# Fitting a nanobody to a Selenomonas phage protein

How does a binder grip a surface where oily and charged groups sit side by side? This site on a phage protein from Selenomonas mixes hydrophobic residues, which favor burial, with lysines and glutamates, which need water or a polar partner. A nanobody has to accommodate both.

Nothing here is measured in a lab: structures and outcomes alike are computed predictions.

The target sequence: MKKIIGGKKYDTETAKELGHKDNINGRDIIACNDMNYQESTLYLKKTGEFFLHRNGGANTPYYDEAIEPITEDEAKRWAENAMTVEEYEAIWGEVEE

The starting nanobody: QVQLVESGGGLVQAGDSLRLSCAASGRSYVILTMGWFRQAPGKERERVASIEIIDDDTDYADSVKGRFTISRDNAKRTLYLQMNTLKPEDTAVYYCAAEDSKGVAYWGQGTQVTVSS

Modelled complex:
Amino acid sequence: MKKIIGGKKYDTETAKELGHKDNINGRDIIACNDMNYQESTLYLKKTGEFFLHRNGGANTPYYDEAIEPITEDEAKRWAENAMTVEEYEAIWGEVEE
Amino acid sequence: QVQLVESGGGLVQAGDSLRLSCAASGRSYVILTMGWFRQAPGKERERVASIEIIDDDTDYADSVKGRFTISRDNAKRTLYLQMNTLKPEDTAVYYCAAEDSKGVAYWGQGTQVTVSS
């Protein structure tokens, strides 16, 4: 997906994917074309700017597929809920116990 | 506060190989670029090799092309320099460097590489 936002280009094909979350996991089996399916993916541009790509079924707030530019602090908060400790620390370094 | 710690330096003979490692520790904004620099006595510090983290695009000084290879391990925040066919003119202190998304640069303390003829 590719969009212009605030005069800047955002492209999921050229940016680096850092993490992904969806509701397919666990005990609930949801196919990616299900009305309740939702996903978000964190990307990093070469410029050091972060964005989310969101997509989902008609019953979710992600039905209108979107790119959302976010700050690095917002990316860290998203990552706390979407990444393993190891994935998070590989990007931002060791977290406190 | 990112700390960069180099290892793998030493005394070798011309024609030998060495592999330098640089481990990044501590917290940072995301690192966008890493590289190796060197400084021989009485000379200015010069760039040896660099790598862009997003696409792994590499660049080398002409004096080391074909002999040195920069690489990294994403999972461990570690940078490597494979130095083959070492020459006496490669003798220097080698420094690891990184630049974060805010433009802040970080430097290691350096590791000595000495190549005898």

Numbering is sequential along each chain and follows no antibody scheme. Each design makes one or two swaps in the current lead, the best binder so far, beginning with the starting nanobody.

## CDR1 and the target's helices

In the binder's first loop, CDR1, V30 rests against target L44, F50, E72 and I91, and its backbone hydrogen-bonds to E72. Would V30A hurt binding?

Result: No, it should help, and this becomes the current lead. Alanine keeps the backbone bond but gives up valine's packing, while binder R27 loses contact with target V95. The contacts don't explain the gain, though a smaller side chain may let the loop settle with less strain.

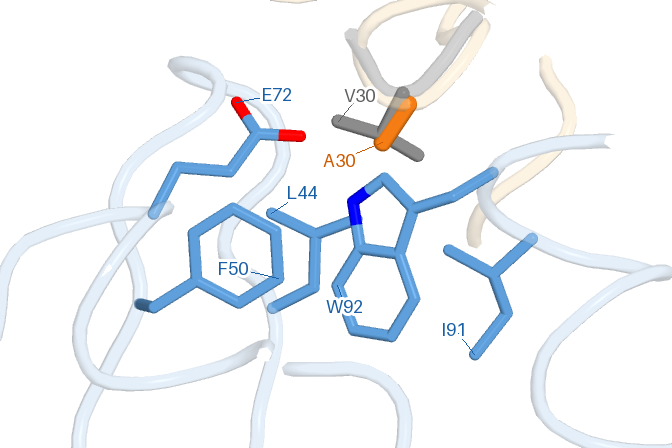
V30A beside target L44, F50, E72 and I91, with the old side chain gray, the new one orange and target residues blue. Each close-up shows one of several predicted models, with close polar atoms joined by dashes; some don't hold up in repeat predictions, and the text doesn't count them.

Binder R27 hydrogen-bonds to the backbone of target E94 and lies against E96, forming a salt bridge. What's the likely effect of R27K?

Result: Likely no real change, so the lead stays. Lysine keeps the positive charge but only grazes target W92, G93, E94 and E96, which suggests that arginine's particular bonds contribute little.

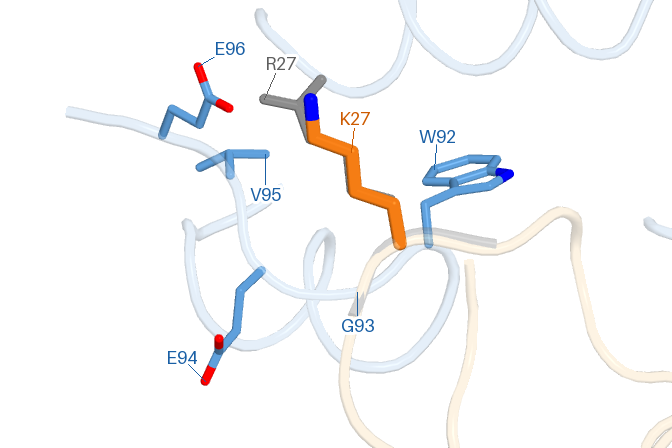
R27K alongside the target stretch from W92 to E96.

Binder S28 shares a backbone-to-backbone hydrogen bond with target W92, while I53 in CDR2 just brushes target K16. How does S28N + I53A compare with the current lead?

Result: It is predicted to bind far worse, with no reliable placement on the target. Asparagine might disturb the backbone pairing, or alanine might remove support for CDR2, but the two effects can't be separated.

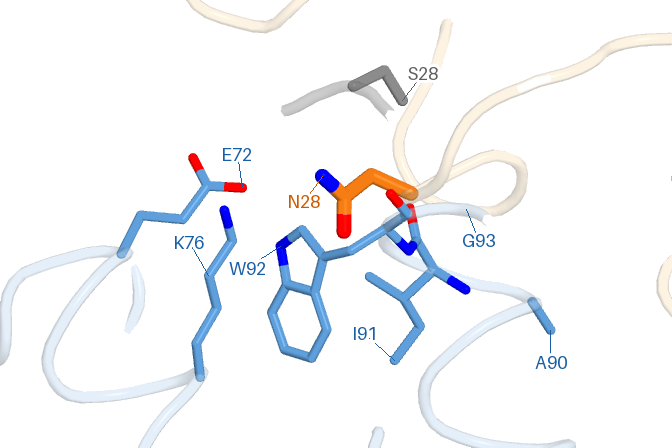
S28N laid onto the earlier design's pose, near target K76, I91, W92 and G93.

Binder A30 holds target E72 through its backbone alone. Would A30L weaken the interaction?

Result: Yes, it's predicted to hurt. Leucine keeps that bond and reaches target L44 and F50, but packing is lost elsewhere: binder L32 and S101 against target G48, and binder D55 against target K46. Extra bulk here may lever other residues away from the surface.

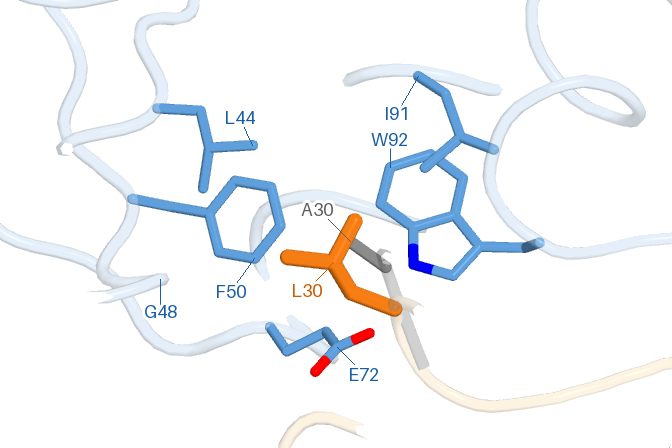
A30L among target L44, G48, F50 and E72.

## The loops around target K46 and G48

In CDR2, D55 leans on target K46 and forms a salt bridge with it, while binder S28 pairs with the backbone of target W92. What should we expect from S28Q + D55Y?

Result: Likely a large loss in binding. The pose shifts, and the backbone of Q28 bonds to target K76 instead. Y55 lies along target K16, K45 and K46 and hydrogen-bonds to the nearby backbone, while binder E52 takes over the salt bridge. These new contacts apparently fail to make up for the original arrangement, though neither swap can be blamed alone.

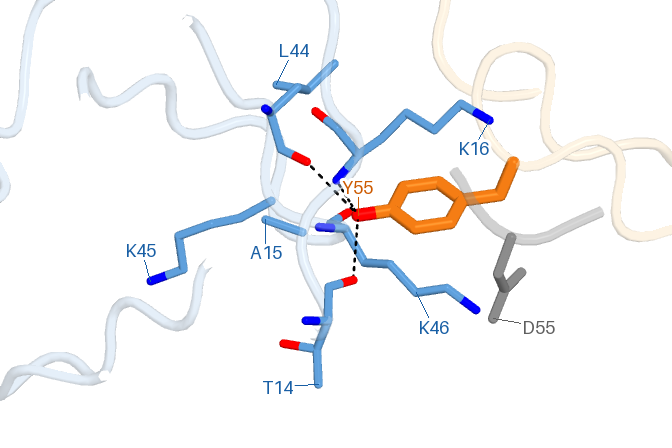
D55Y beside target K16, L44, K45 and K46.

Binder R27 engages target E94 and E96, and binder I54 nestles against target K16, L44 and K46. Following R27H + I54W, how does the design compare with the lead?

Result: It is expected to bind worse. H27 turns to target K76, Y88 and W92. W54 keeps target K16 and K46 but misses L44, and binder D55 loses its salt bridge. Tryptophan may be too bulky beside that charge pair, although histidine could also be responsible.

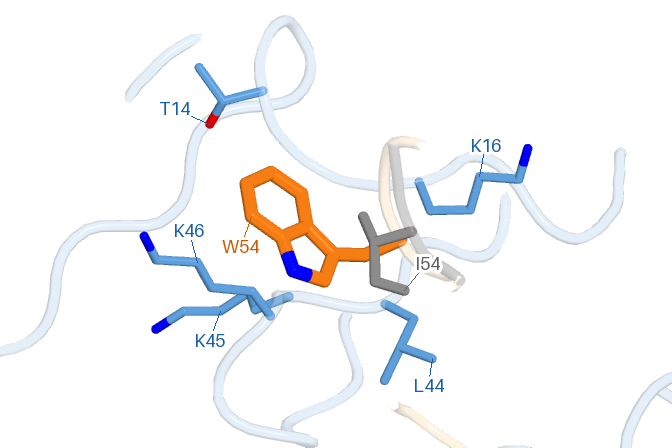
I54W next to target K16, L44 and K46.

In CDR3, S101 touches target G48 and hydrogen-bonds to E72. Would S101P hurt how the nanobody sticks?

Result: Yes, it's predicted to hurt badly, and no trustworthy pose emerges. Proline has neither a hydroxyl nor a backbone NH to donate a hydrogen bond, and its ring restricts the loop. Either feature could account for the loss.

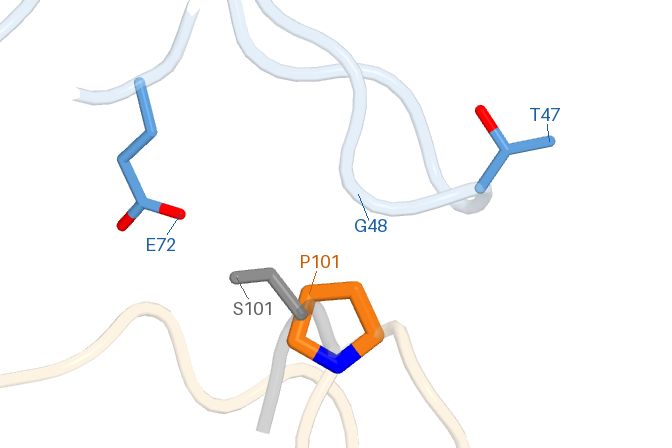
S101P laid onto the earlier design's pose, with target T47, G48 and E72.

Back in CDR1, L32 sits against target G48. What's the likely effect of L32I?

Result: Likely a loss in binding. Isoleucine only skims target K46 and G48. It has the same atoms as leucine but branches closer to the backbone, so shape seems to matter here beyond simple greasiness.

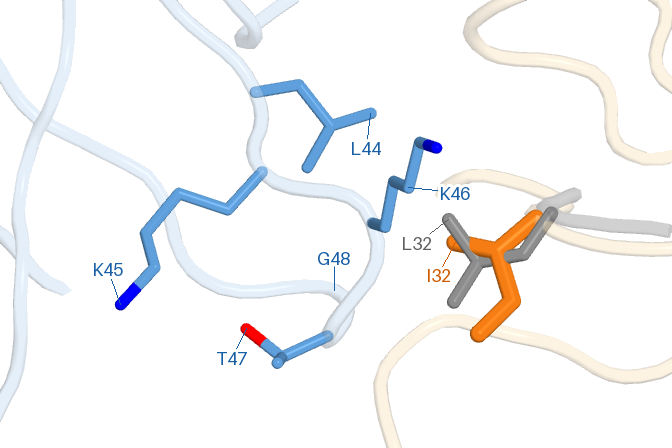
L32I facing the target stretch from L44 to G48.

## The target's tail and strands

Binder R27 reaches E94 and E96 in the target's acidic tail. How does R27Y measure up against the current lead?

Result: Its predicted binding is far worse. Tyrosine settles on target W92 and G93, and binder S28 trades its backbone bond with W92 for one with target K76. Binder D55 and R77 also lose their packing on target K46 and A90, respectively. The ring may pull CDR1 out of alignment.

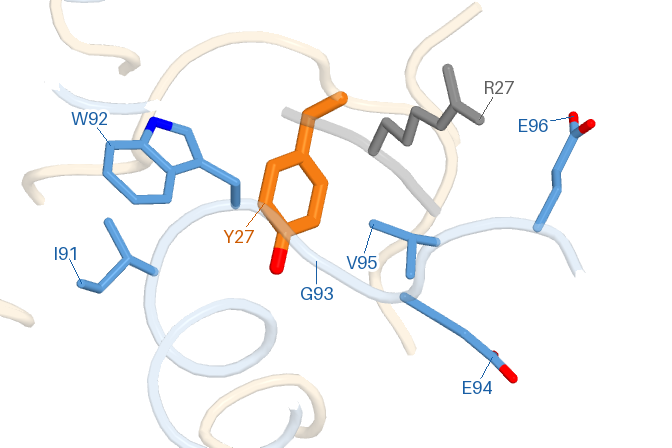
R27Y near target W92, G93, E94 and E96.

Binder I53 makes only glancing contact with target K16. Would I53Y hurt binding?

Result: No, it's predicted to help, and the lead now carries V30A + I53Y. Tyrosine spreads across K16, L18 and L44 on the target's strands, and binder I54 gains contact with target K45. The ring probably covers leucine surface and the oily stem of the lysine that isoleucine could hardly reach.

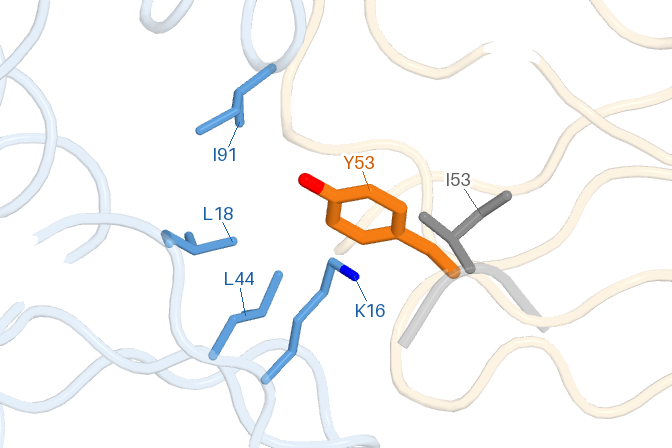
I53Y with target K16, L18, L44 and I91.

In this lead, binder R27 only brushes target W92, G93 and E94. What is R27K likely to do in this setting?

Result: Likely no real change, and the lead keeps arginine. Lysine rests against target E96 and forms a salt bridge. A charge pair near a chain end is often exposed to water, which may be why this one adds so little.

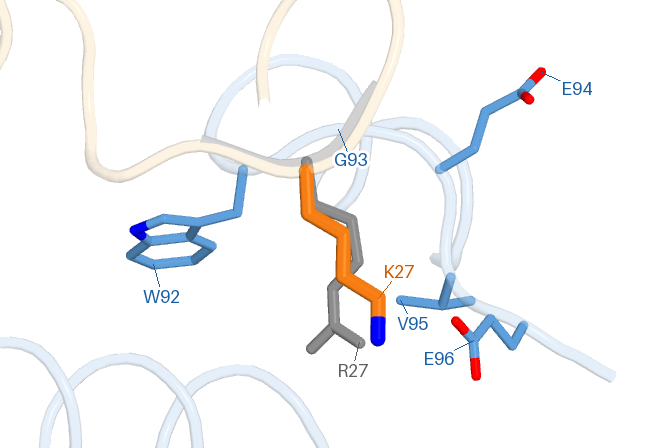
R27K beside target W92, G93, E94 and E96.

Binder I54 contacts target K16, L44, K45 and K46, while binder S101 touches target G48 and bonds to E72. How does I54V + S101T compare with the lead?

Result: It is predicted to bind better, and both swaps carry forward. Valine keeps isoleucine's partners and adds target A15. Threonine keeps serine's contacts and also presses against target E72. Each may refine the fit while preserving the chemistry, but the credit belongs to the pair.

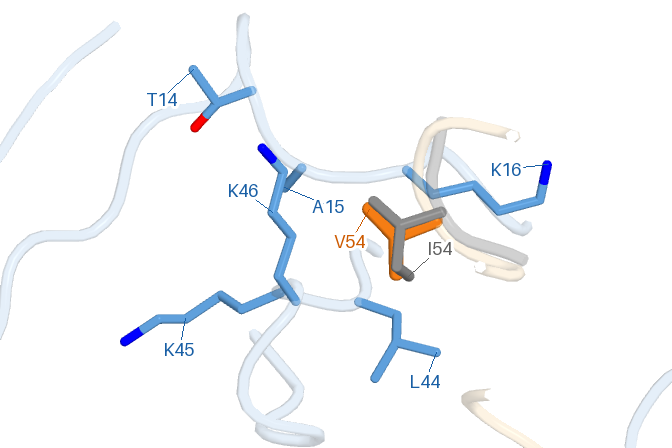
I54V among target A15, K16, L44, K45 and K46.

## Target E72 and its surroundings

Binder Y29 lies against target E72, and binder D55 pairs with target K46. Would Y29L + D55E weaken binding?

Result: Yes, a large loss is predicted, with no dependable pose to inspect. Leucine removes an aromatic face, and glutamate moves the negative charge farther out. Either could spoil the fit.

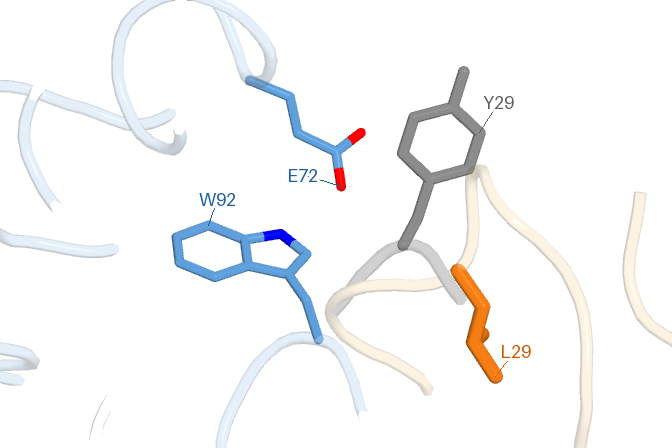
Y29L near target E72 and W92.

Along with Y29 on target E72, CDR1 places L32 against target L44 and G48. What's the likely effect of Y29I + L32G?

Result: Likely a steep drop in binding, and the nanobody's position becomes uncertain. Losing both the ring and the leucine side chain may leave CDR1 poorly supported, though each swap's share is unknown.

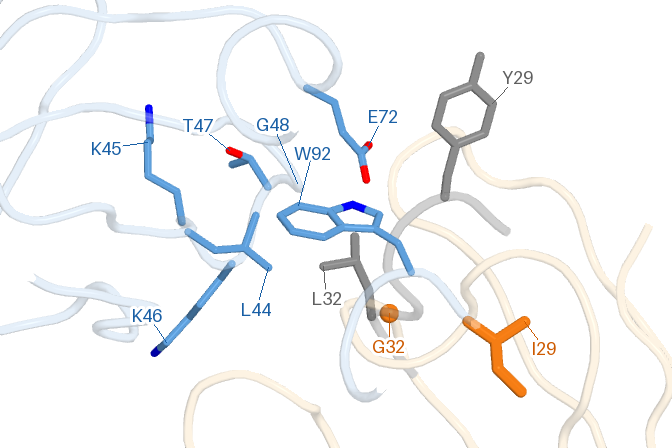
Y29I + L32G laid onto the earlier design's pose, with target L44, G48, E72 and W92.

Binder L32 spans target L44 and G48. Following L32P alone, how does the design compare with the lead?

Result: It is expected to bind far worse, and no convincing complex forms in the prediction. Proline lacks leucine's reach and may distort the backbone. As with isoleucine, a hydrophobic residue of another shape seems a poor substitute.

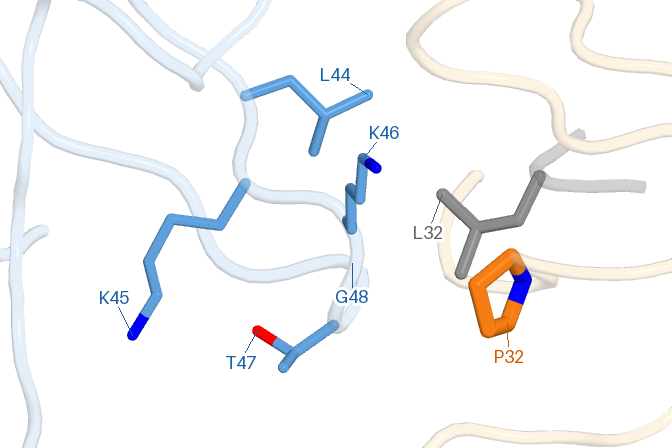
L32P beside target L44, K46 and G48.

Binder T101 fits against target G48 and E72 and hydrogen-bonds to the latter. Would T101L hurt binding?

Result: Yes, it's predicted to hurt a great deal. Leucine touches target F50 and E72, but the hydrogen bond and the G48 contact are gone. Covering a carboxylate without offering it a polar partner is probably costly.

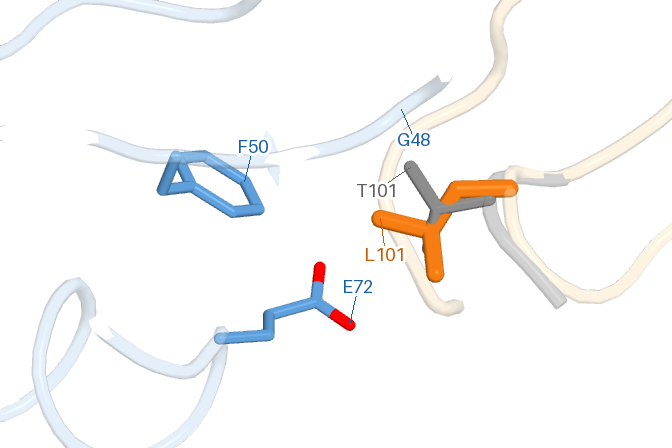
T101L with target G48, F50 and E72.

Binder A30 still contributes just its backbone bond to target E72. What should we expect from A30M?

Result: Likely a loss in binding. Methionine keeps the bond and contacts target L44, F50 and I91, while binder R77 leaves target G93 and bonds to the backbone of A90. Valine, leucine and methionine all add packing here yet trail alanine, which suggests that room is limited.

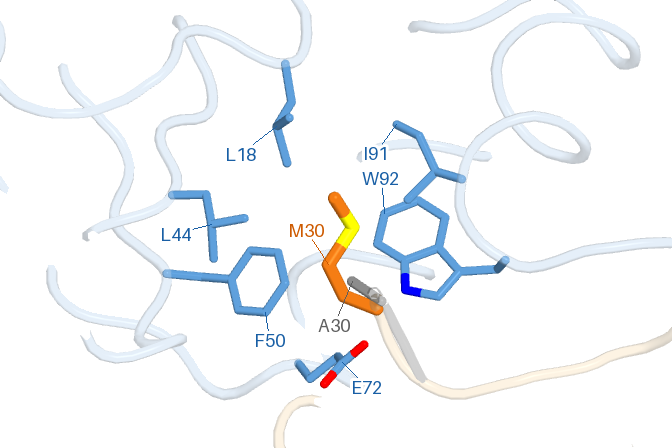
A30M among target L44, F50, E72 and I91.

## The whole interface

The best design overall is V30A + I53Y + I54V + S101T. It is predicted to bind far better than the starting nanobody, and its interface is modelled with confidence.

Its sequence: QVQLVESGGGLVQAGDSLRLSCAASGRSYAILTMGWFRQAPGKERERVASIEYVDDDTDYADSVKGRFTISRDNAKRTLYLQMNTLKPEDTAVYYCAAEDTKGVAYWGQGTQVTVSS

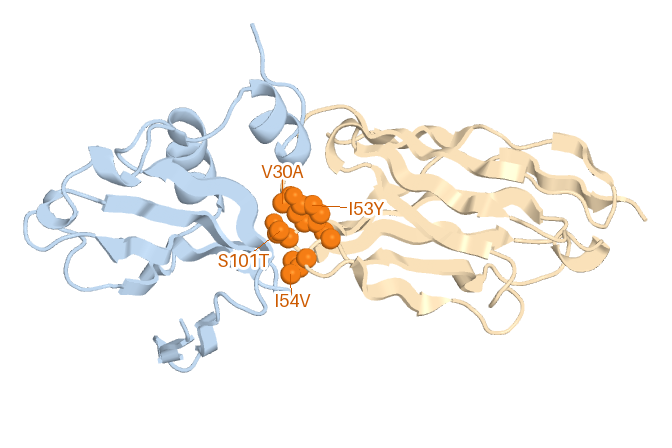
The whole final complex, with the target pale blue, the binder pale orange and side chains that differ from the start as orange spheres.

Around target E72, the predictions favor a small alanine at binder position 30, bonding through its backbone, and a small hydroxyl-bearing residue at 101, threonine in the best design. Over target K16, L18 and L44, they favor tyrosine at binder position 53, with a compact hydrophobic neighbor at 54. Leucine suits binder position 32, against target L44 and G48.

The favored pose also keeps binder S28 paired with target W92, binder Y29 on target E72 and binder D55 bridged to target K46, although those binder positions are only changed in double swaps. The nanobody's framework residue R77 rests on target A90 and G93 and is untested. Binder position 27 accepts either arginine or lysine.

The predictions argue against bulk at binder position 30, an aromatic ring at 27, proline at 32 or 101, and losing the hydroxyl at 101. On this target, a new contact is expected to help mainly when it leaves the existing hydrogen bonds and neighboring loops in place.